The target is the two-component-system connector protein YcgZ from Erwiniaceae.

Target sequence: MRNNTAGNPEAVNSSVTRLIMTSTPTQQETLGEIVVEILSAGKTLNRKSLCMSLLARADRASSAEVEQHYQKLIGLLLR

Starting nanobody, numbered sequentially along its chain: DVQLVESGGGLVQPGGSLRLSCAASESLSDILYVAWYRQGPGEQRELVAVIMLDDGTNYADSVKGRFTISRDNAKNMVYLLMSNLRPEDTAVYYCNRNRRGPWGQGTQVTVSS

Co-folded model of the target and the binder:
């Protein structure tokens, strides 16, 4: 039984990721995720769409730290 | 630290208009964005409209084309002009600058014949 011969890369990758990553995402990682998300949805990439995506994430944030991370990015975009 | 106080709600007939006001206790130029939310009976609070420091605006699909958010920095006021109101717009409306609170009392809008 191959047990899921497609493997279980998520289990292995999750263990390695846990050992390497110990902090919240960087501003670059978050912006990169959002840019890809906007373009993949076929939306126009601009300051408005970036800020709206960040605001939606801040609105759903599970903690004040995560909310502040998104709000700082909005602040950078609105300088 | 910044307080936002809602007003202007009331009873209005379908198709009518109403302007909500949001008074800020400090300069709006110090506030990154202000958003209007609403909560209907038995529903979760939902984002309706937002205006940002650079005057950028955005709207929920359900209100786009009928609602207009604006601000007056001289008066420290943010407004929500609601036009062509429908019964489903009935809710308590709140303005805030983040979802985590604190929330004001809100202002009730009731659309009924």
């Amino acid at each position: 039984m191959r047990n899921n011969t497609a493997g279980n890369p998520e289990a292995v990758n999750s263990s390695v990721t846990r050992l390497i990553m110990t902090s919240t995402p960087t501003q670059q990682e978050t912006l990169g995720e959002i840019v890809v998300e906007i373009l993949s949805a076929g939306k126009t990439l601009n300051r408005k769409s970036l800020c709206m995506s960040l605001l939606a994430r801040a609105d759903r944030a599970s903690s004040a730290e995560v909310e502040q991370h998104y709000q700082k990015l909005i602040g950078l975009l609105l300088r | 630290d910044v307080q936002l106080v809602e007003s202007g709600g009331g009873l209005v007939q379908p198709g009518g208009s109403l302007r909500l006001s949001c008074a800020a206790s400090e300069s709006l130029s110090d506030i990154l964005y202000v958003a209007w939310y609403r909560q209907g009976p038995g529903e979760q609070r939902e984002l309706v409209a937002v205006i940002m420091l650079d005057d950028g605006t955005n709207y929920a699909d359900s209100v786009k084309g009928r609602f207009t958010i604006s601000r007056d920095n001289a008066k420290n006021m943010v407004y929500l002009l609601m036009s062509n109101l429908r019964p489903e717009d009935t809710a308590v409306y709140y303005c805030n600058r983040n979802r985590r609170g604190p929330w004001g009392q809100g202002t009730q809008v009731t659309v009924s014949s």

All structures and outcomes here are computed predictions, and none has been confirmed by experiment.

## Trial 1: positions 50, 52 and 54

Mutating the binder's valine 50 to tryptophan, methionine 52 to phenylalanine and aspartate 54 to lysine decreases predicted affinity from that of the starting design, which remains the template. Originally, binder Val50 and Met52 cover target Cys51, Met52, Leu55 and Leu78, while Asp54 pairs with target Arg47. The variant cannot be placed reliably. Crowding and charge repulsion are plausible causes but cannot be separated.

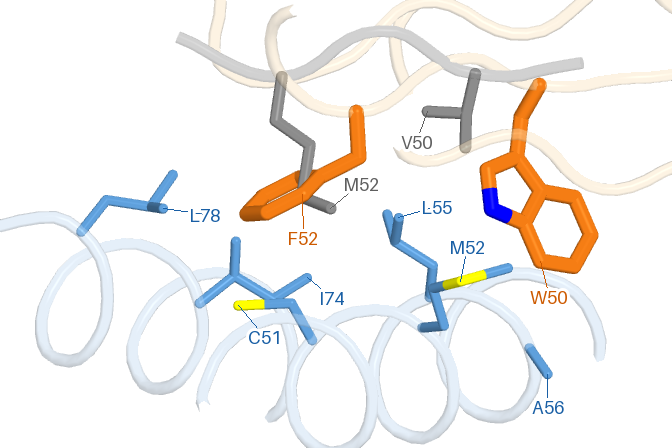
Valine 50 to tryptophan and methionine 52 to phenylalanine, with old side chains gray, new ones orange, and target residues including Met52, Leu55 and Leu78 blue. Each close-up shows one of several predicted models, with close polar atoms joined by dashes; the text goes by what most predictions agree on, which may be fewer bonds.

## Trial 2: position 99

Arginine 99 to tyrosine, in CDR3, scores below the template. The arginine forms a salt bridge with target Asp59, which tyrosine cannot reproduce. That loss may matter in this background, although the variant's binding mode is uncertain.

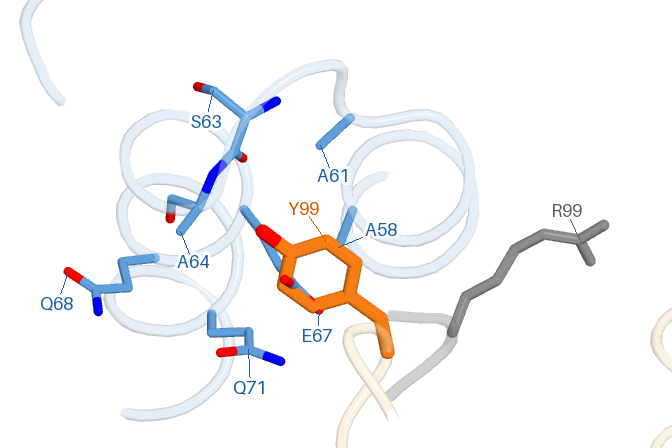
Arginine 99 to tyrosine, overlaid on the template's pose near target Ala58, Glu67 and Gln71.

## Trial 3: positions 32, 33 and 57

Together, leucine 32 to valine, tyrosine 33 to leucine and threonine 57 to alanine are expected to hurt. In the template, Leu32 rests on target Gly75, Tyr33 hydrogen-bonds to target Gln71, and Thr57 makes a backbone hydrogen bond with target Lys48. No dependable complex emerges. The smaller side chains may fill the interface poorly, but none can be blamed individually.

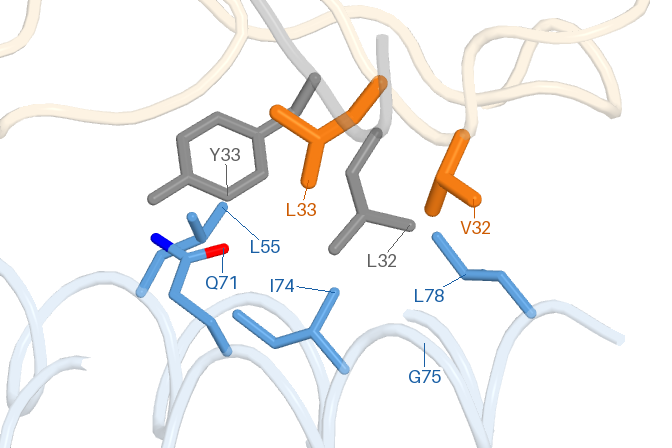
Leucine 32 to valine and tyrosine 33 to leucine, beside target Leu55, Gln71, Ile74 and Gly75.

## Trial 4: positions 54, 58 and 100

With aspartate 54 to tyrosine, asparagine 58 to glutamate and arginine 100 to leucine, predicted affinity decreases. The mutations remove the charges paired with target Arg47 and Glu67, and add one where binder Asn58 touches target Lys48 and Met52. Without a trustworthy structure, the cause stays open.

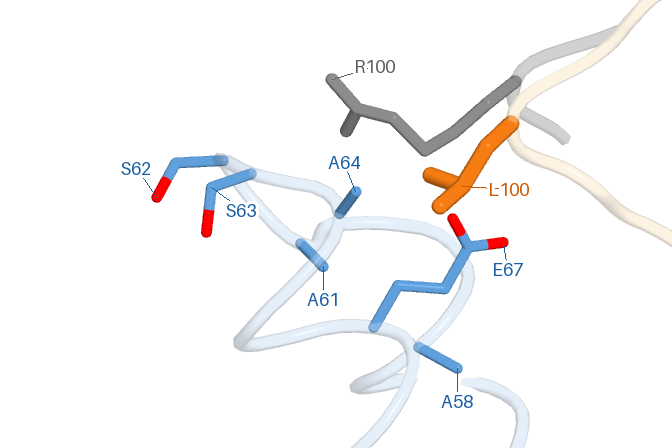
Arginine 100 to leucine, superimposed on the template's pose near target Ala61, Ala64 and Glu67.

## Trial 5: position 100

Arginine 100 to methionine scores far above the template and is carried forward. The arginine hydrogen-bonds to the backbone of target Ala61 and forms a salt bridge with Glu67. Methionine instead lies along target Ser62, Ser63, Ala64 and Glu67, with a backbone hydrogen bond to Glu67. Binder Asn98 gains a hydrogen bond to target Gln71, while binder Val50 and Asn58 lose some packing. Better seating of CDR3 may outweigh the lost charge pair.

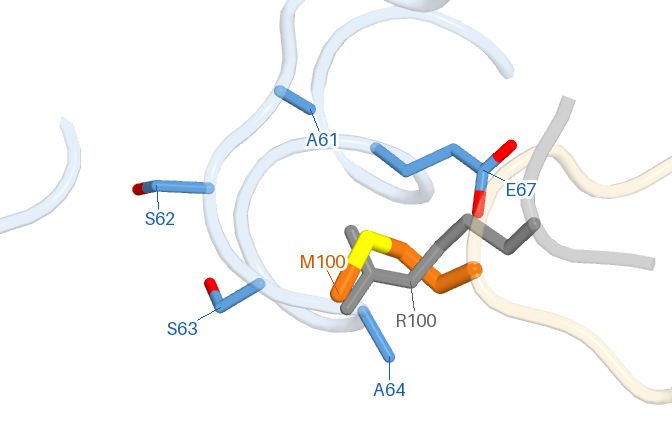
Arginine 100 to methionine, alongside target Ser62, Ser63, Ala64 and Glu67.

## Trial 6: position 32

Leucine 32 to phenylalanine, in CDR1, sharply decreases predicted affinity. The leucine sits against target Gln71 and Gly75, where glycine leaves the helix backbone exposed. A rigid ring may fit this shallow patch badly, though the variant is too uncertainly positioned to tell.

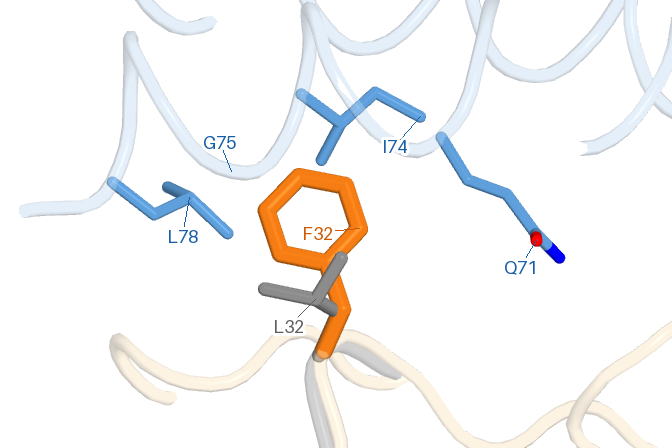
Leucine 32 to phenylalanine, laid onto the template's pose by target Gln71, Gly75 and Leu78.

## Trial 7: position 33

Tyrosine 33 to phenylalanine scores far below the template. The tyrosine lies against target Leu55, Gln71 and Ile74 and hydrogen-bonds to Gln71. Removing only its hydroxyl leaves no convincing binding mode, which suggests that this bond helps anchor CDR1.

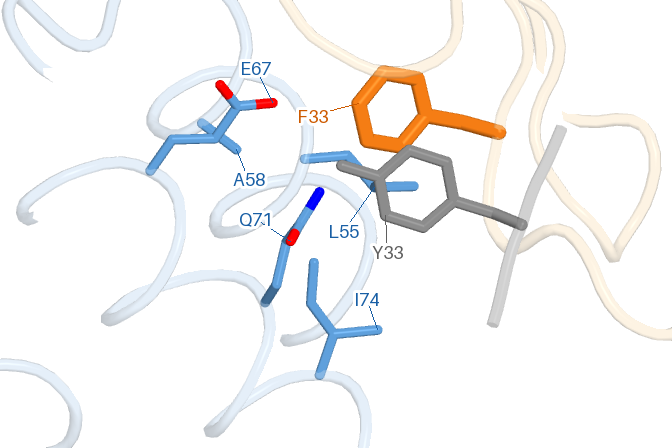
Tyrosine 33 to phenylalanine, among target Leu55, Gln71 and Ile74.

## Trial 8: position 54

Aspartate 54 to glutamine, in CDR2, is expected to hurt greatly. In this template the aspartate only touches target Leu78, which does not explain so large an effect, and the variant has no reliable placement. Glutamine is both neutral and longer, and either difference could matter.

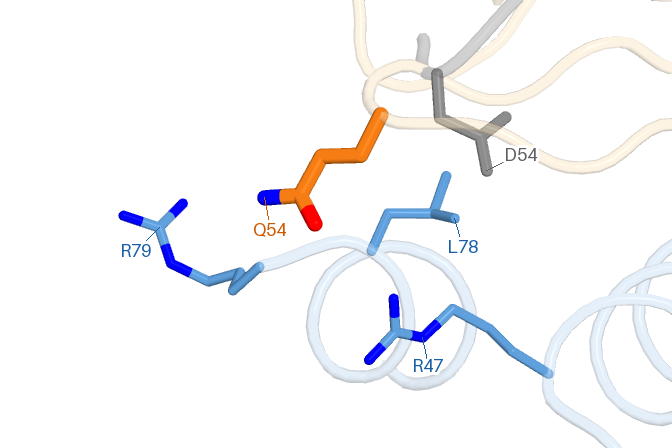
Aspartate 54 to glutamine, near target Arg47, Leu78 and Arg79.

## Trial 9: position 56

Glycine 56 to methionine increases predicted affinity, and this variant becomes the template. Glycine makes no consistent contact, whereas methionine reaches from CDR2 to target Arg47, Lys48 and Cys51. Covering this helical surface probably helps. Binder Met52 loses some packing, but framework Tyr37 gains a hydrogen bond to target Asp59, and binder Val50 and Thr57 engage target Met52 and Lys48, respectively.

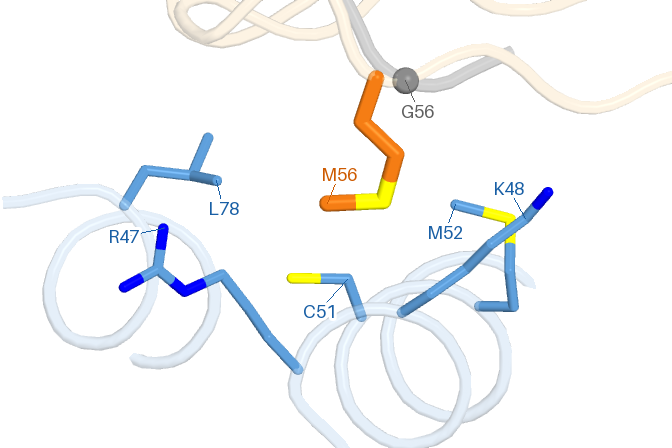
Glycine 56 to methionine, facing target Arg47, Lys48 and Cys51.

## Trial 10: position 56

Methionine 56 to phenylalanine scores below the template. The ring keeps contact with target Lys48 but trades Arg47 and Cys51 for target Met52. Binder Thr57 and Asn58 lose contacts with target Lys48, and binder Val50 with target Met52. A flexible chain seems easier to accommodate without disturbing these neighbors.

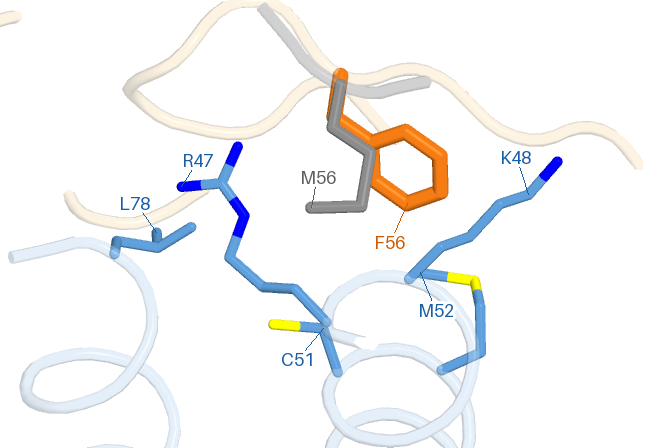
Methionine 56 to phenylalanine, beside target Arg47, Lys48, Cys51 and Met52.

## Trial 11: positions 32, 50 and 54

Combining leucine 32 to methionine, valine 50 to threonine and aspartate 54 to glycine greatly decreases predicted affinity. The mutations reshape the side chain over target Gly75, add polarity near target Met52 and Leu55, and remove a salt bridge to target Arg47. Any of these could contribute, and the modelled complex is too doubtful to distinguish them.

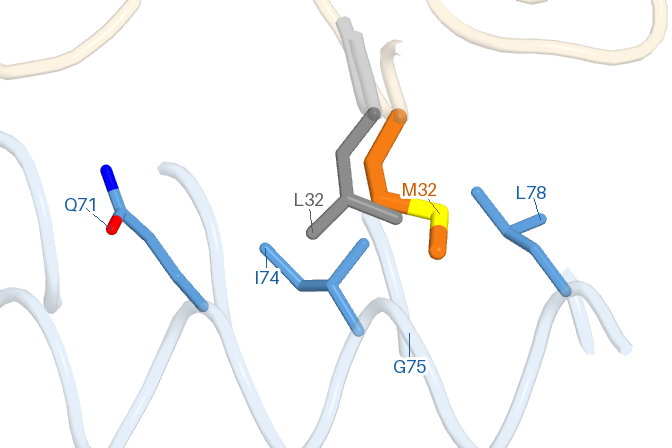
Leucine 32 to methionine, near target Gln71, Gly75 and Leu78.

## Trial 12: positions 54, 99 and 100

Aspartate 54 to asparagine, arginine 99 to tyrosine and methionine 100 to arginine together score above the template, and all are kept. Binder Asn54 only grazes target Arg47 and Leu78, and Tyr99 rests on target Asp59, so both positions give up salt bridges. The restored Arg100 hydrogen-bonds to the backbone of target Ala61 and Ser62, while the backbone bonds to target Glu67 persist.

The bonds to the target loop may offset the losses, but no mutation is isolated. Tyrosine 99 alone scores below the starting design, so its effect may depend on its surroundings.

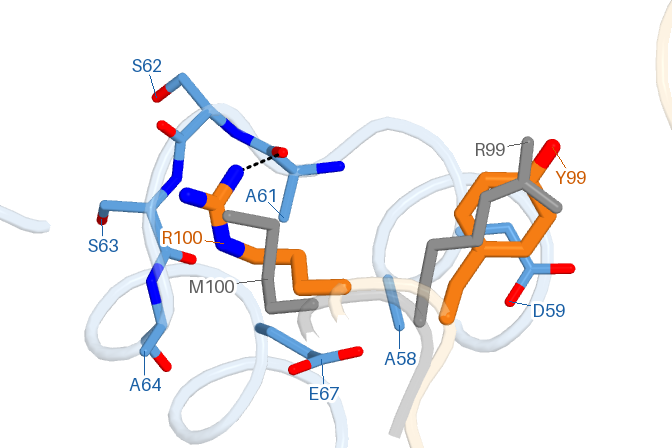
Arginine 99 to tyrosine and methionine 100 to arginine, with target Asp59, Ala61, Ser62 and Glu67.

## Trial 13: position 32

Leucine 32 to histidine is expected to hurt. Histidine stays on target Gly75 and hydrogen-bonds to the backbone of Gln71, but gives up leucine's packing against Gln71 and Leu78. Binder Tyr33 and Met52 also lose packing. The polar bond apparently does not repay the lost nonpolar fit.

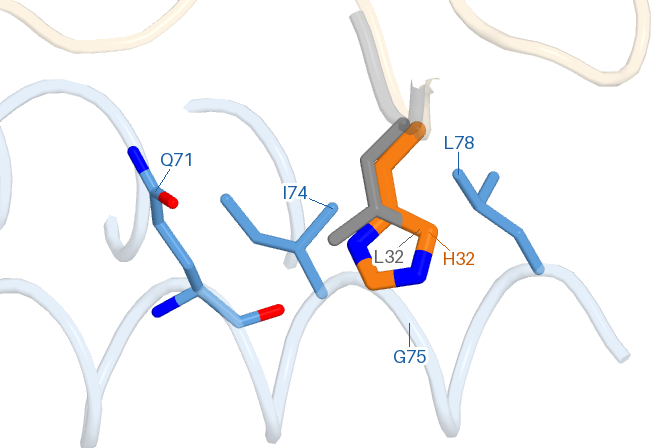
Leucine 32 to histidine, opposite target Gln71, Gly75 and Leu78.

## Trial 14: positions 54, 98 and 100

With asparagine 54 to aspartate, asparagine 98 to arginine and arginine 100 to aspartate, the design scores far below the template. The side chains that bond to target Gln71, Ala61 and Ser62 are replaced, and no credible arrangement is found. Binder Asp100 might repel target Glu67, and Arg98 might crowd the site, but neither is tested alone.

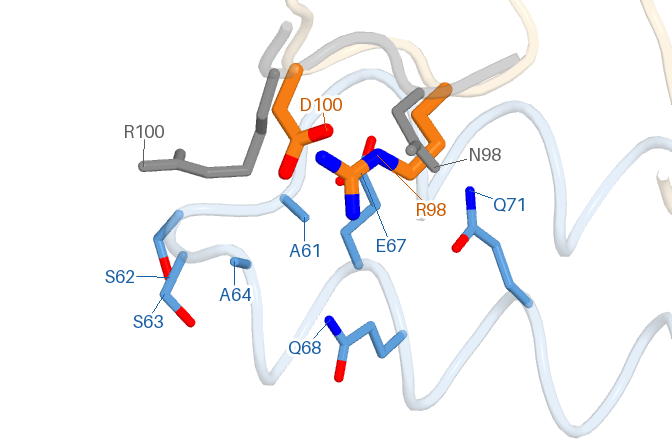
Asparagine 98 to arginine and arginine 100 to aspartate, overlaid on the template's pose near target Ser62, Glu67 and Gln71.

## Trial 15: position 99

Tyrosine 99 to histidine decreases predicted affinity. Histidine touches more of the target, adding Leu55 and Ala58, and hydrogen-bonds to Asp59. However, binder Tyr37 loses both its bond and its packing with that aspartate, so histidine may displace a more useful partner.

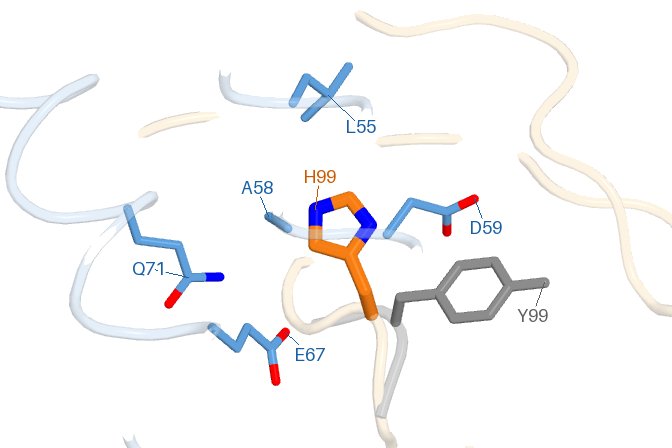
Tyrosine 99 to histidine, among target Leu55, Ala58, Asp59 and Glu67.

## Trial 16: position 53

Leucine 53 to isoleucine scores about level with the template and is not adopted. This CDR2 leucine merely brushes target Leu78. Isoleucine meets it more fully, but the contact appears to add little.

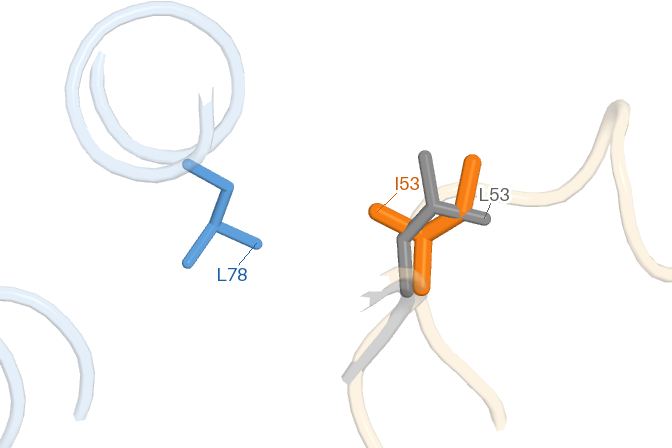
Leucine 53 to isoleucine, next to target Leu78.

## Trial 17: position 98

Asparagine 98 to serine leaves predicted affinity essentially unchanged, and the template keeps asparagine. Serine hydrogen-bonds to target Glu67 instead of Gln71. Binder Tyr99 and Arg100 lose their backbone bonds to that glutamate, while Arg100 gains packing against target Ala64. These changes may roughly cancel.

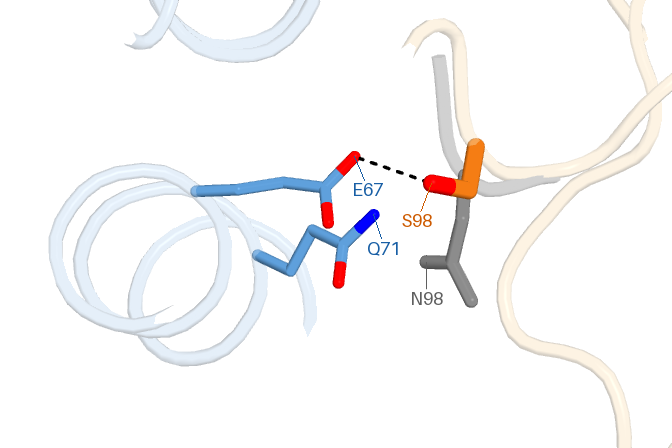
Asparagine 98 to serine, with target Glu67 and Gln71.

## What the predictions favor

The best design comes from trial 12 and scores far above the start. It carries aspartate 54 to asparagine, glycine 56 to methionine and arginine 99 to tyrosine, and its interface is confidently predicted.

Final sequence: DVQLVESGGGLVQPGGSLRLSCAASESLSDILYVAWYRQGPGEQRELVAVIMLNDMTNYADSVKGRFTISRDNAKNMVYLLMSNLRPEDTAVYYCNRNYRGPWGQGTQVTVSS

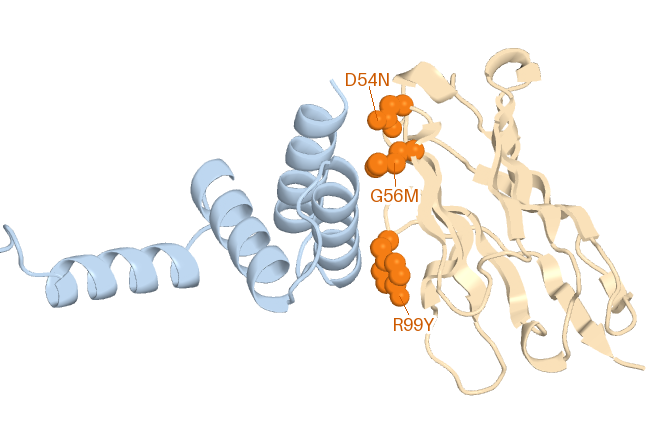
The final complex, with the target pale blue, the binder pale orange and side chains that differ from the start as orange spheres.

Against the target's helices, the predictions favor nonpolar, nonaromatic side chains at binder positions 32 and 56: leucine over target Gly75, and methionine against target Lys48 and Cys51. Binder Val50 and Met52 complete this surface, though neither is tested alone. Binder Tyr33 should keep its hydroxyl for target Gln71, and Tyr37 its access to target Asp59.

In CDR3, the favored designs make backbone hydrogen bonds with target Glu67 and follow the adjacent loop with a long side chain at position 100: methionine alongside Arg99, or arginine alongside Tyr99. Binder position 98 accepts asparagine or serine, and 53 accepts leucine or isoleucine. None of the starting salt bridges survives in the best design.

The predictions argue against phenylalanine at binder positions 32, 33 and 56, histidine at 32 and 99, and glutamine at 54. Any new contact should be weighed against what its neighbors lose.